# Mutating a minibinder against the Enterococcus antitoxin HicB

Target, HicB: MKKSYPVIFSAEENGYSVVFPDFAGATQGDNFEEAMSNAKEFLDGILAYYIDEDISVPSPTDIHQLNNLGNNKIVSLIQSDPSPFIQKKTVRKNVTVPEWLVARGEKDKINFSKVLTDALLKIYE

Starting binder: DLKELRIELMRLIFKIMFEFEKIYKEIKKSGNEEEAEIFKEKMESVMRELMREFYKFMRELEEEEEQ

A model of the two together, with the target as the first chain:
């Protein structure tokens, strides 16, 4: 479940301010690399929060709609992957799996929870 | 564990952000675009400063752990 969202960086006296057209969020950084890193972390966390709370994730704003922003602003696309944040909020579920698959999975030391999580994430991307 | 603390604090911050978004949407629904824009600007300022203080706080804790 990876999506790319536009992010707007504004140059300021002591670094960059960051806003997200698709979310009510803002962050910042002391330089562009820090602001980019913070923006990615914020975006990954926002998406994970929406998913955990069963809130519909907004469709990304088309970057072509973000022209004419002024000379001190930079628009970048940031690919978000909320997977690391989602996996920390887990619940137990009892499932039934065909015996021959369980036997193979145990022999190969498969992490059944991870396989199930990855499969569900793929369905809902 | 500082990694778990970071994640927990960020989730609280995102909860605040989402509550701000709900208020913004209600103002927009009322048709008062001027009030909505003012609220958005103040909301972004608050979130920016909150994130600045959060990163400063986490950096100080991480530096103490490394020593």
């Amino acid at each position: 479940m990876k999506k790319s969202y536009p992010v707007i960086f504004s140059a300021e006296e002591n670094g960059y301010s960051v806003v997200f057209p698709d979310f009510a969020g803002a962050t910042q950084g002391d330089n562009f690399e820090e602001a980019m890193s913070n923006a990615k972390e914020f975006l990954d966390g926002i998406l994970a929060y929406y998913i955990d709370e069963d809130i519909s994730v907004p469709s990304p704003t088309d970057i072509h709609q973000l022209n004419n922003l002024g000379n001190n602003k930079i628009v970048s696309l940031i690919q978000s992957d909320p997977s690391p944040f989602i996996q920390k909020k887990t619940v137990r579920k009892n499932v039934t799996v065909p015996e021959w698959l369980v036997a193979r999975g145990e022999k190969d030391k498969i992490n059944f929870s991870k396989v199930l999580t990855d499969a569900l994430l793929k369905i809902y991307e | 564990d500082l990694k778990e603390l970071r994640i927990e604090l960020m989730r609280l911050i995102f909860k605040i952000m989402f509550e701000f978004e709900k208020i913004y949407k209600e103002i927009k629904k009322s048709g008062n675009e001027e009030e909505a824009e003012i609220f958005k600007e103040k909301m972004e300022s608050v979130m920016r400063e909150l994130m600045r203080e959060f990163y400063k706080f986490m950096r100080e804790l991480e530096e103490e752990e490394e020593q």

All structures and binding effects described here were computed rather than measured.

## 1. p.Arg6Asn + p.Arg11Asp

On the binder's first helix, Arg6 and Arg11 formed salt bridges with target Glu41 and Asp52, respectively. Predicted binding deteriorated sharply after these mutations, and the starting design remained the template. No reliable pose emerged, but removing two positive charges and adding a negative one probably suited this acidic surface poorly.

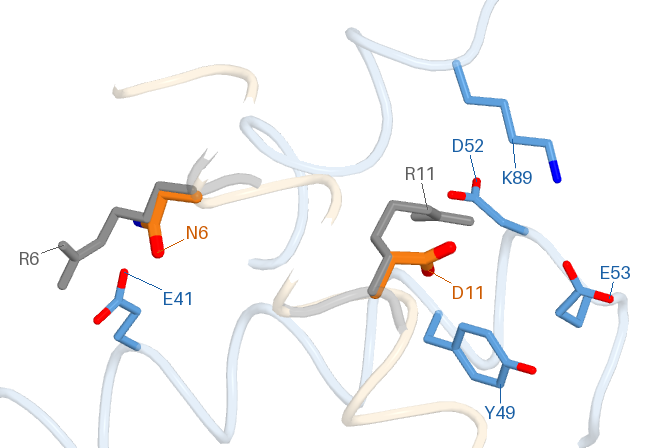
p.Arg6Asn + p.Arg11Asp overlaid on the template's pose near target Glu41 and Asp52, with old side chains gray, new ones orange and target residues blue. Dashes in these pictures mark polar contacts in a single prediction; the text follows the consensus of the predictions, so the two can differ.

## 2. p.Phe14Glu + p.Met17Thr + p.Glu21Trp

Further along that helix, Phe14 lay against target Phe42, Gly45, Ile46 and Tyr49. Met17 shared part of this patch and, like Glu21, touched target Ala24. Following the mutations, the binder was predicted to bind far more weakly and could not be placed confidently. A carboxylate facing hydrophobic residues was one plausible cause.

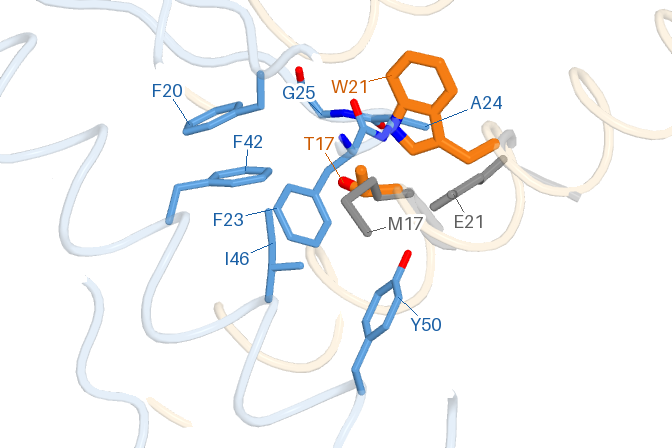
p.Met17Thr + p.Glu21Trp overlaid on the template's pose near target Phe23, Ala24 and Ile46.

## 3. p.Phe18Val + p.Met47Val

Phe18 contacted target Tyr49, Tyr50 and Ile55, while Met47, on the second helix, met target Ala26 and Phe42. The pair yielded a firmer predicted grip and entered the template. Both valines kept those contacts, and Val47 added target Gly25. Smaller hydrophobic side chains may have let the helices settle more snugly.

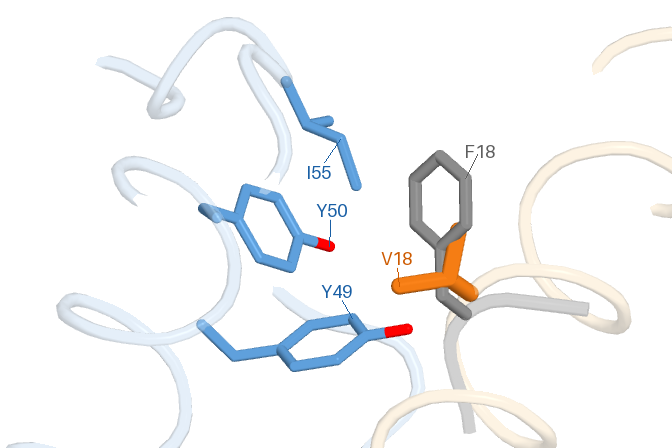
p.Phe18Val beside target Tyr49, Tyr50 and Ile55.

## 4. p.Glu44Gln + p.Arg48Gly + p.Tyr55Asn

On the second helix, Glu44 touched target Val19, Arg48 lay across target Ser17 and Ala26 to Gln28, and Tyr55 met target Asn38 and hydrogen-bonded to Glu41. This mutant's modelled grip was about as tight as before, so the template stayed. Gln44 hydrogen-bonded to the target backbone at Phe20 and Phe23, perhaps offsetting the contacts lost at positions 48 and 55.

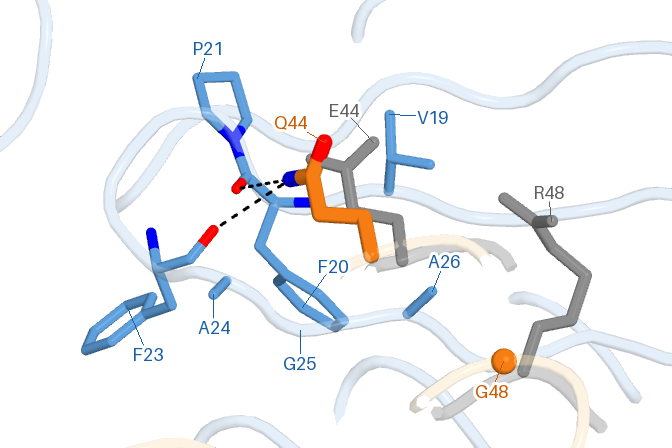
p.Glu44Gln + p.Arg48Gly near target Phe20, Phe23 and Ala26.

## 5. p.Glu44Asp + p.Arg48Val + p.Tyr55Leu

The same three residues, facing the target's strands and its Asn38 and Glu41, were mutated again. Predicted binding remained comparable, and the template was kept. All three replacements only grazed the target, suggesting that the originals were dispensable, although a new hydrogen bond from binder Glu8 to target Gln87 may have compensated.

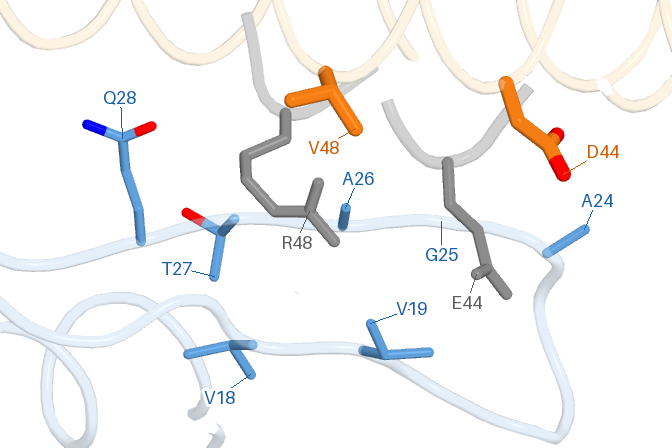
p.Glu44Asp + p.Arg48Val near target Val19, Ala24 and Ala26.

## 6. p.Arg11Asn + p.Val47Thr + p.Tyr55Thr

Arg11 paired with target Asp52, Val47 covered target Gly25, Ala26 and Phe42, and Tyr55 bonded to target Glu41. The mutant was predicted to bind more weakly than the template. Asn11 lost the salt bridge, the more polar Thr47 retained only Gly25, and Thr55 hardly reached the target. Any of these could have contributed.

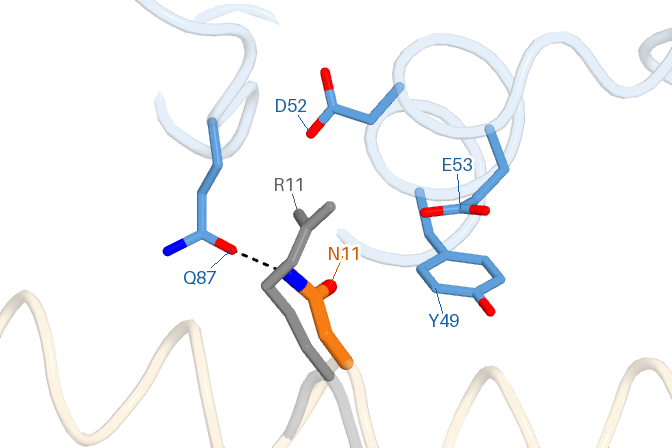
p.Arg11Asn near target Tyr49 and Asp52.

## 7. p.Met51Val + p.Tyr55Thr

Met51 rested on target Thr27 and Phe42, one helical turn from Tyr55 and its contacts with target Asn38 and Glu41. These mutations yielded a much less firm predicted grip. Val51 kept both partners, while Thr55 made no lasting contact. Since other Tyr55 replacements had been tolerated, poorer filling by Val51 was plausible, though two β-branched residues might also have strained the helix.

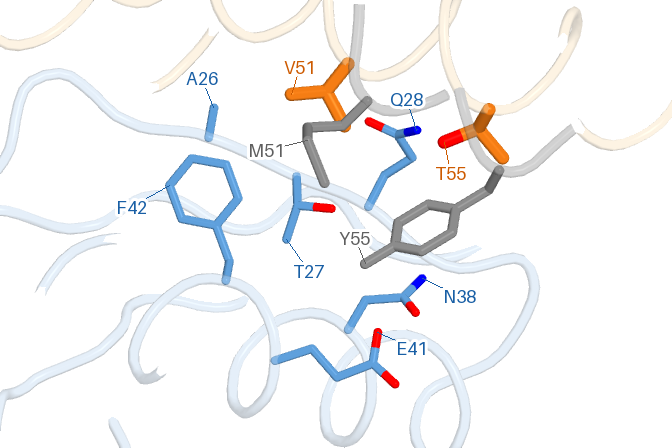
p.Met51Val + p.Tyr55Thr facing target Thr27, Asn38 and Phe42.

## 8. p.Phe14Tyr + p.Met51Lys

Phe14 and Met51 both contacted target Phe42, one from each helix. The mutant's computed grip was far looser than the template's. Both replacements kept their neighbours, so their own contacts did not explain the loss. Burying a hydroxyl or a charge in this hydrophobic patch may have been costly.

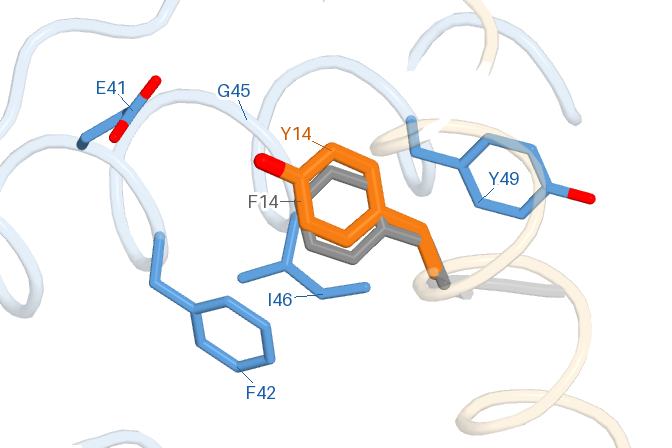
p.Phe14Tyr against target Phe42, Gly45, Ile46 and Tyr49.

## 9. p.Met17Leu + p.Asn32Met

Met17 touched target Phe23 to Gly25, Phe42 and Ile46, whereas Asn32, in the binder's loop, had no stable target contact. Predicted binding remained comparable, leaving the template unchanged. Met32 stayed off the target, and Leu17 gave up Phe23 and Ile46, suggesting that methionine's full reach was unnecessary.

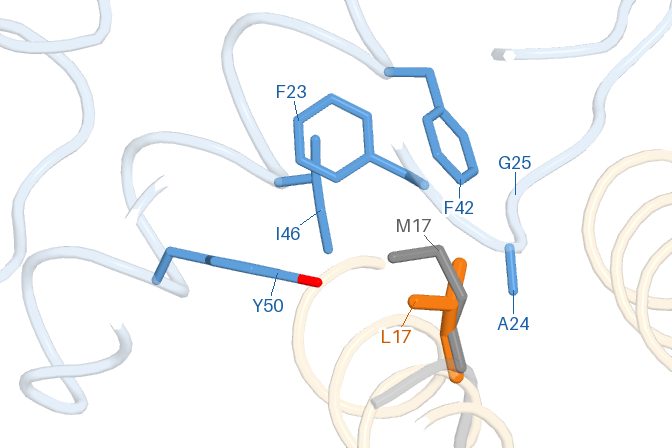
p.Met17Leu near target Ala24, Gly25 and Phe42.

## 10. p.Lys15Trp + p.Met17Tyr

Lys15 only brushed target Tyr49, while Met17 sat between the target's Ala24 loop and its Phe42 and Ile46. Following these mutations, the binder was predicted to bind more weakly. Trp15 gained nothing. Tyr17 hydrogen-bonded to the target's Phe23 backbone but lost Phe42, and its ring may have been too bulky.

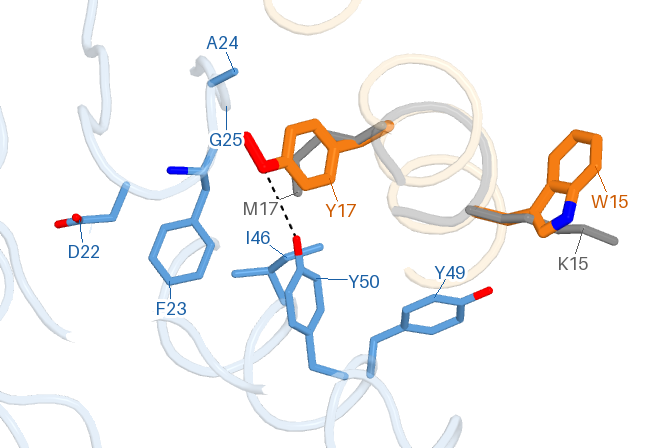
p.Lys15Trp + p.Met17Tyr near target Phe23, Ala24 and Tyr49.

## 11. p.Met10Leu + p.Lys15Leu + p.Arg48Ala

Met10 leaned on target Glu41, Lys15 skimmed target Tyr49, and Arg48 spanned the target's strands. The mutations yielded a less firm predicted grip. Leu10 kept Glu41, Leu15 made fuller contact with Tyr49, and Ala48 retained only Ala26. Shortening Arg48 had been tolerated before, so the contacts offered no clear explanation.

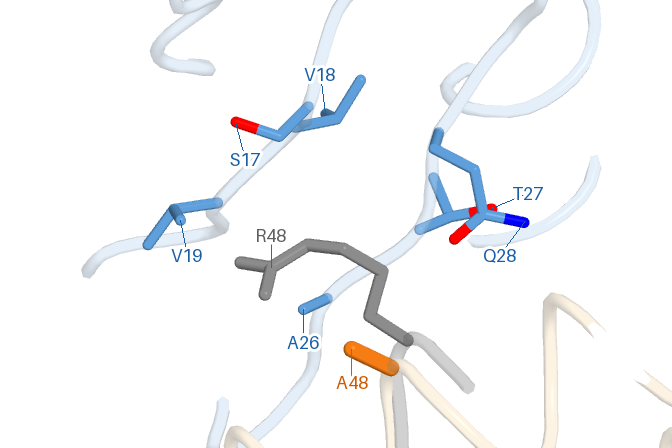
p.Arg48Ala opposite target Ser17, Ala26, Thr27 and Gln28.

## 12. p.Met17Ala + p.Glu44Gln + p.Arg48Gly

Met17 adjoined the target's Ala24 loop, Glu44 touched target Val19, and Arg48 crossed the target's strands. This mutant's predicted grip was tighter, and it became the template. Ala17 and Gly48 made little contact, while Gln44 again bonded to the target's Phe20 and Phe23 backbone; its amide, unlike a carboxylate, can donate hydrogen bonds. Mutant 4 had shared Gln44 and Gly48 without a gain, so the difference presumably came from shrinking Met17, keeping Tyr55, or both.

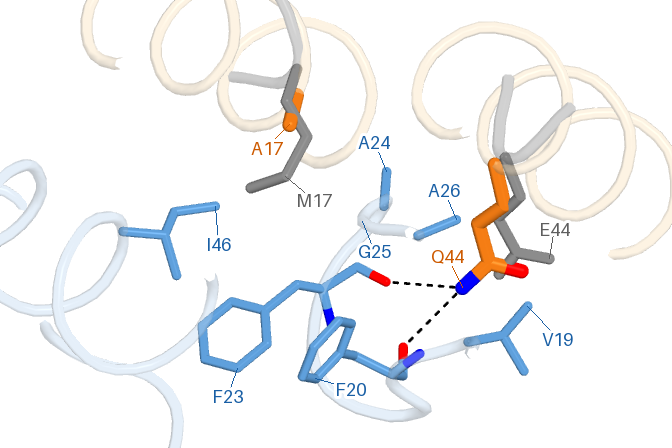
p.Met17Ala + p.Glu44Gln near target Phe20, Phe23 and Ala24.

## 13. p.Ala17Ile + p.Val47Thr + p.Arg52Gln

Ala17 grazed target Ala24 and Ile46, Val47 covered target Gly25 and Phe42, and Arg52 touched target Gln28. Predicted binding deteriorated, even though Ile17 added contacts and Gln52 kept its partner. Thr47 traded hydrophobic packing for hydrogen bonds to the target's Ala24 and Ala26 backbone. As in mutant 6, threonine here may have been a poor exchange.

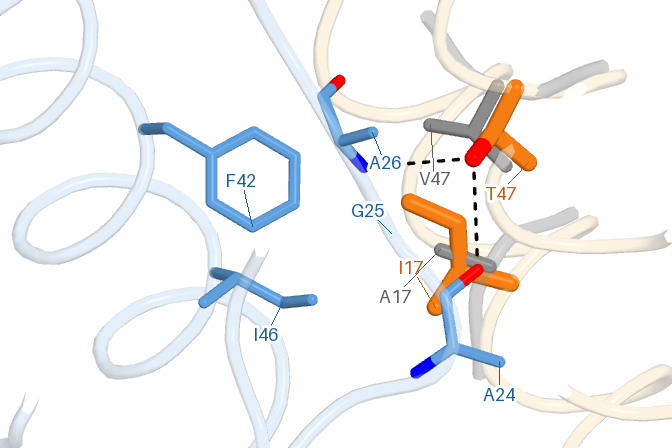
p.Ala17Ile + p.Val47Thr near target Ala24, Ala26 and Phe42.

## 14. p.Glu4Thr + p.Tyr55His

Glu4 made no persistent target contact, while Tyr55 hydrogen-bonded to target Asn38 and Glu41. The mutant was predicted to bind about as strongly as before and was not carried forward. Thr4 stayed clear of the target, and His55 rested on Asn38 without either bond. Those bonds seemed dispensable, though binder Arg59 gained a possibly compensating salt bridge to target Glu34.

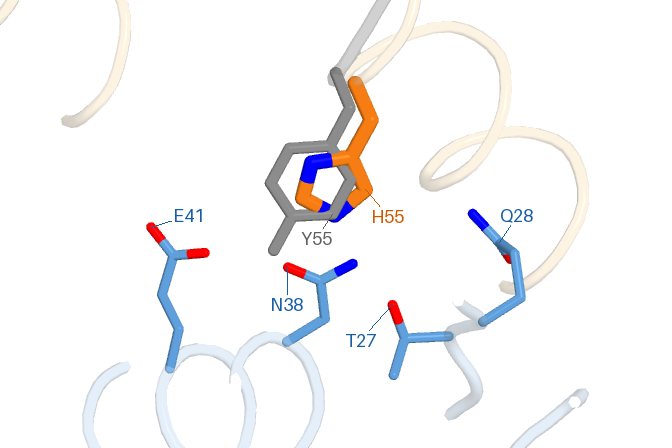
p.Tyr55His near target Asn38 and Glu41.

## 15. p.Arg6Leu + p.Phe14Asp + p.Ala17Val

Arg6 paired with target Glu41, Phe14 covered the target patch around Ile46, and Ala17 sat at its edge. These mutations yielded a far weaker predicted grip, with no dependable pose. As in mutant 2, an acid facing that hydrophobic patch was a likely cause, here alongside the removal of a salt bridge.

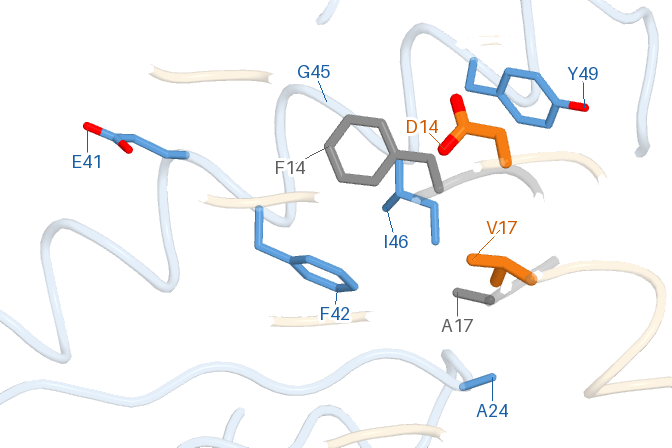
p.Phe14Asp + p.Ala17Val near target Ala24, Phe42 and Ile46.

## 16. p.Arg11Lys + p.Lys15Arg + p.Ala17Arg

Arg11 bridged target Asp52 and Glu53, Lys15 lay on target Tyr49, and Ala17 lightly touched target Ala24 and Ile46. The mutant's modelled grip was much looser. Lys11 lost both salt bridges despite keeping its charge, and Arg15 scarcely met Tyr49. Arg17 bonded to the target's Phe23 backbone but probably brought too much bulk and charge.

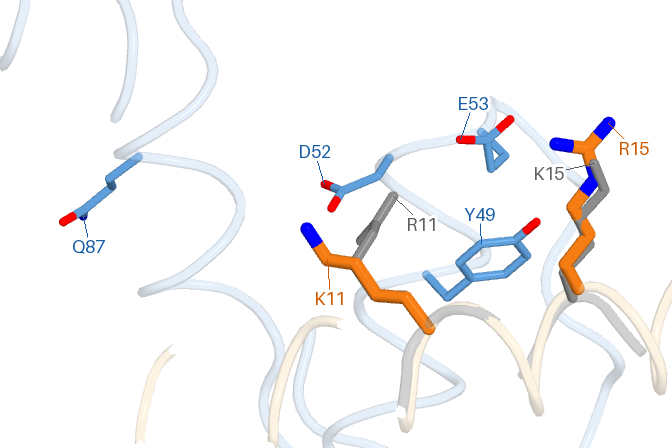
p.Arg11Lys + p.Lys15Arg near target Tyr49, Asp52 and Glu53.

## The best design and what HicB favors

Mutant 12 was the best overall, carrying p.Met17Ala + p.Phe18Val + p.Glu44Gln + p.Met47Val + p.Arg48Gly. It had a confidently modelled interface and far better predicted binding than the starting design.

Final binder: DLKELRIELMRLIFKIAVEFEKIYKEIKKSGNEEEAEIFKEKMQSVVGELMREFYKFMRELEEEEEQ

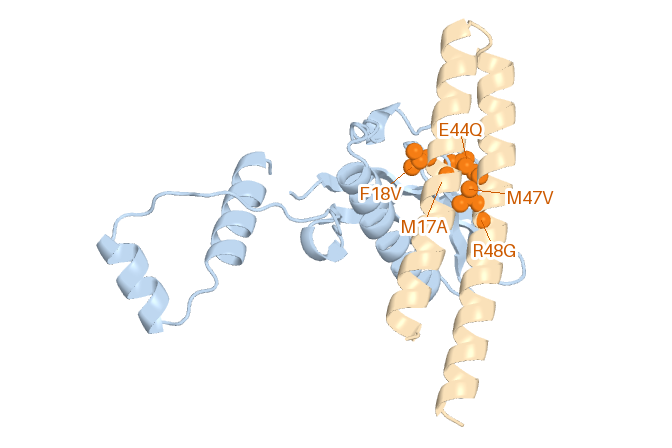
The final complex, with the target pale blue, the binder pale orange and the mutated side chains as orange spheres.

Because mutations always came in groups, individual preferences remain inferences. The predictions favor a hydrophobic centre, with binder Phe14 and Met51 against target Phe42, flanked by compact Val18 on the target's tyrosines and Val47 over its Gly25. Around that centre, they favor arginines at binder positions 6 and 11 for target Glu41, Asp52 and Glu53, and Gln44 for the target backbone at Phe20 and Phe23. Binder positions 17 and 48 can be small, and position 55 accepts several side chains.

The predictions argue against polar or charged replacements at binder positions 14, 47 and 51, shortening Met51, replacing Arg11 even with lysine, tyrosine or arginine at 17, and threonine at 55.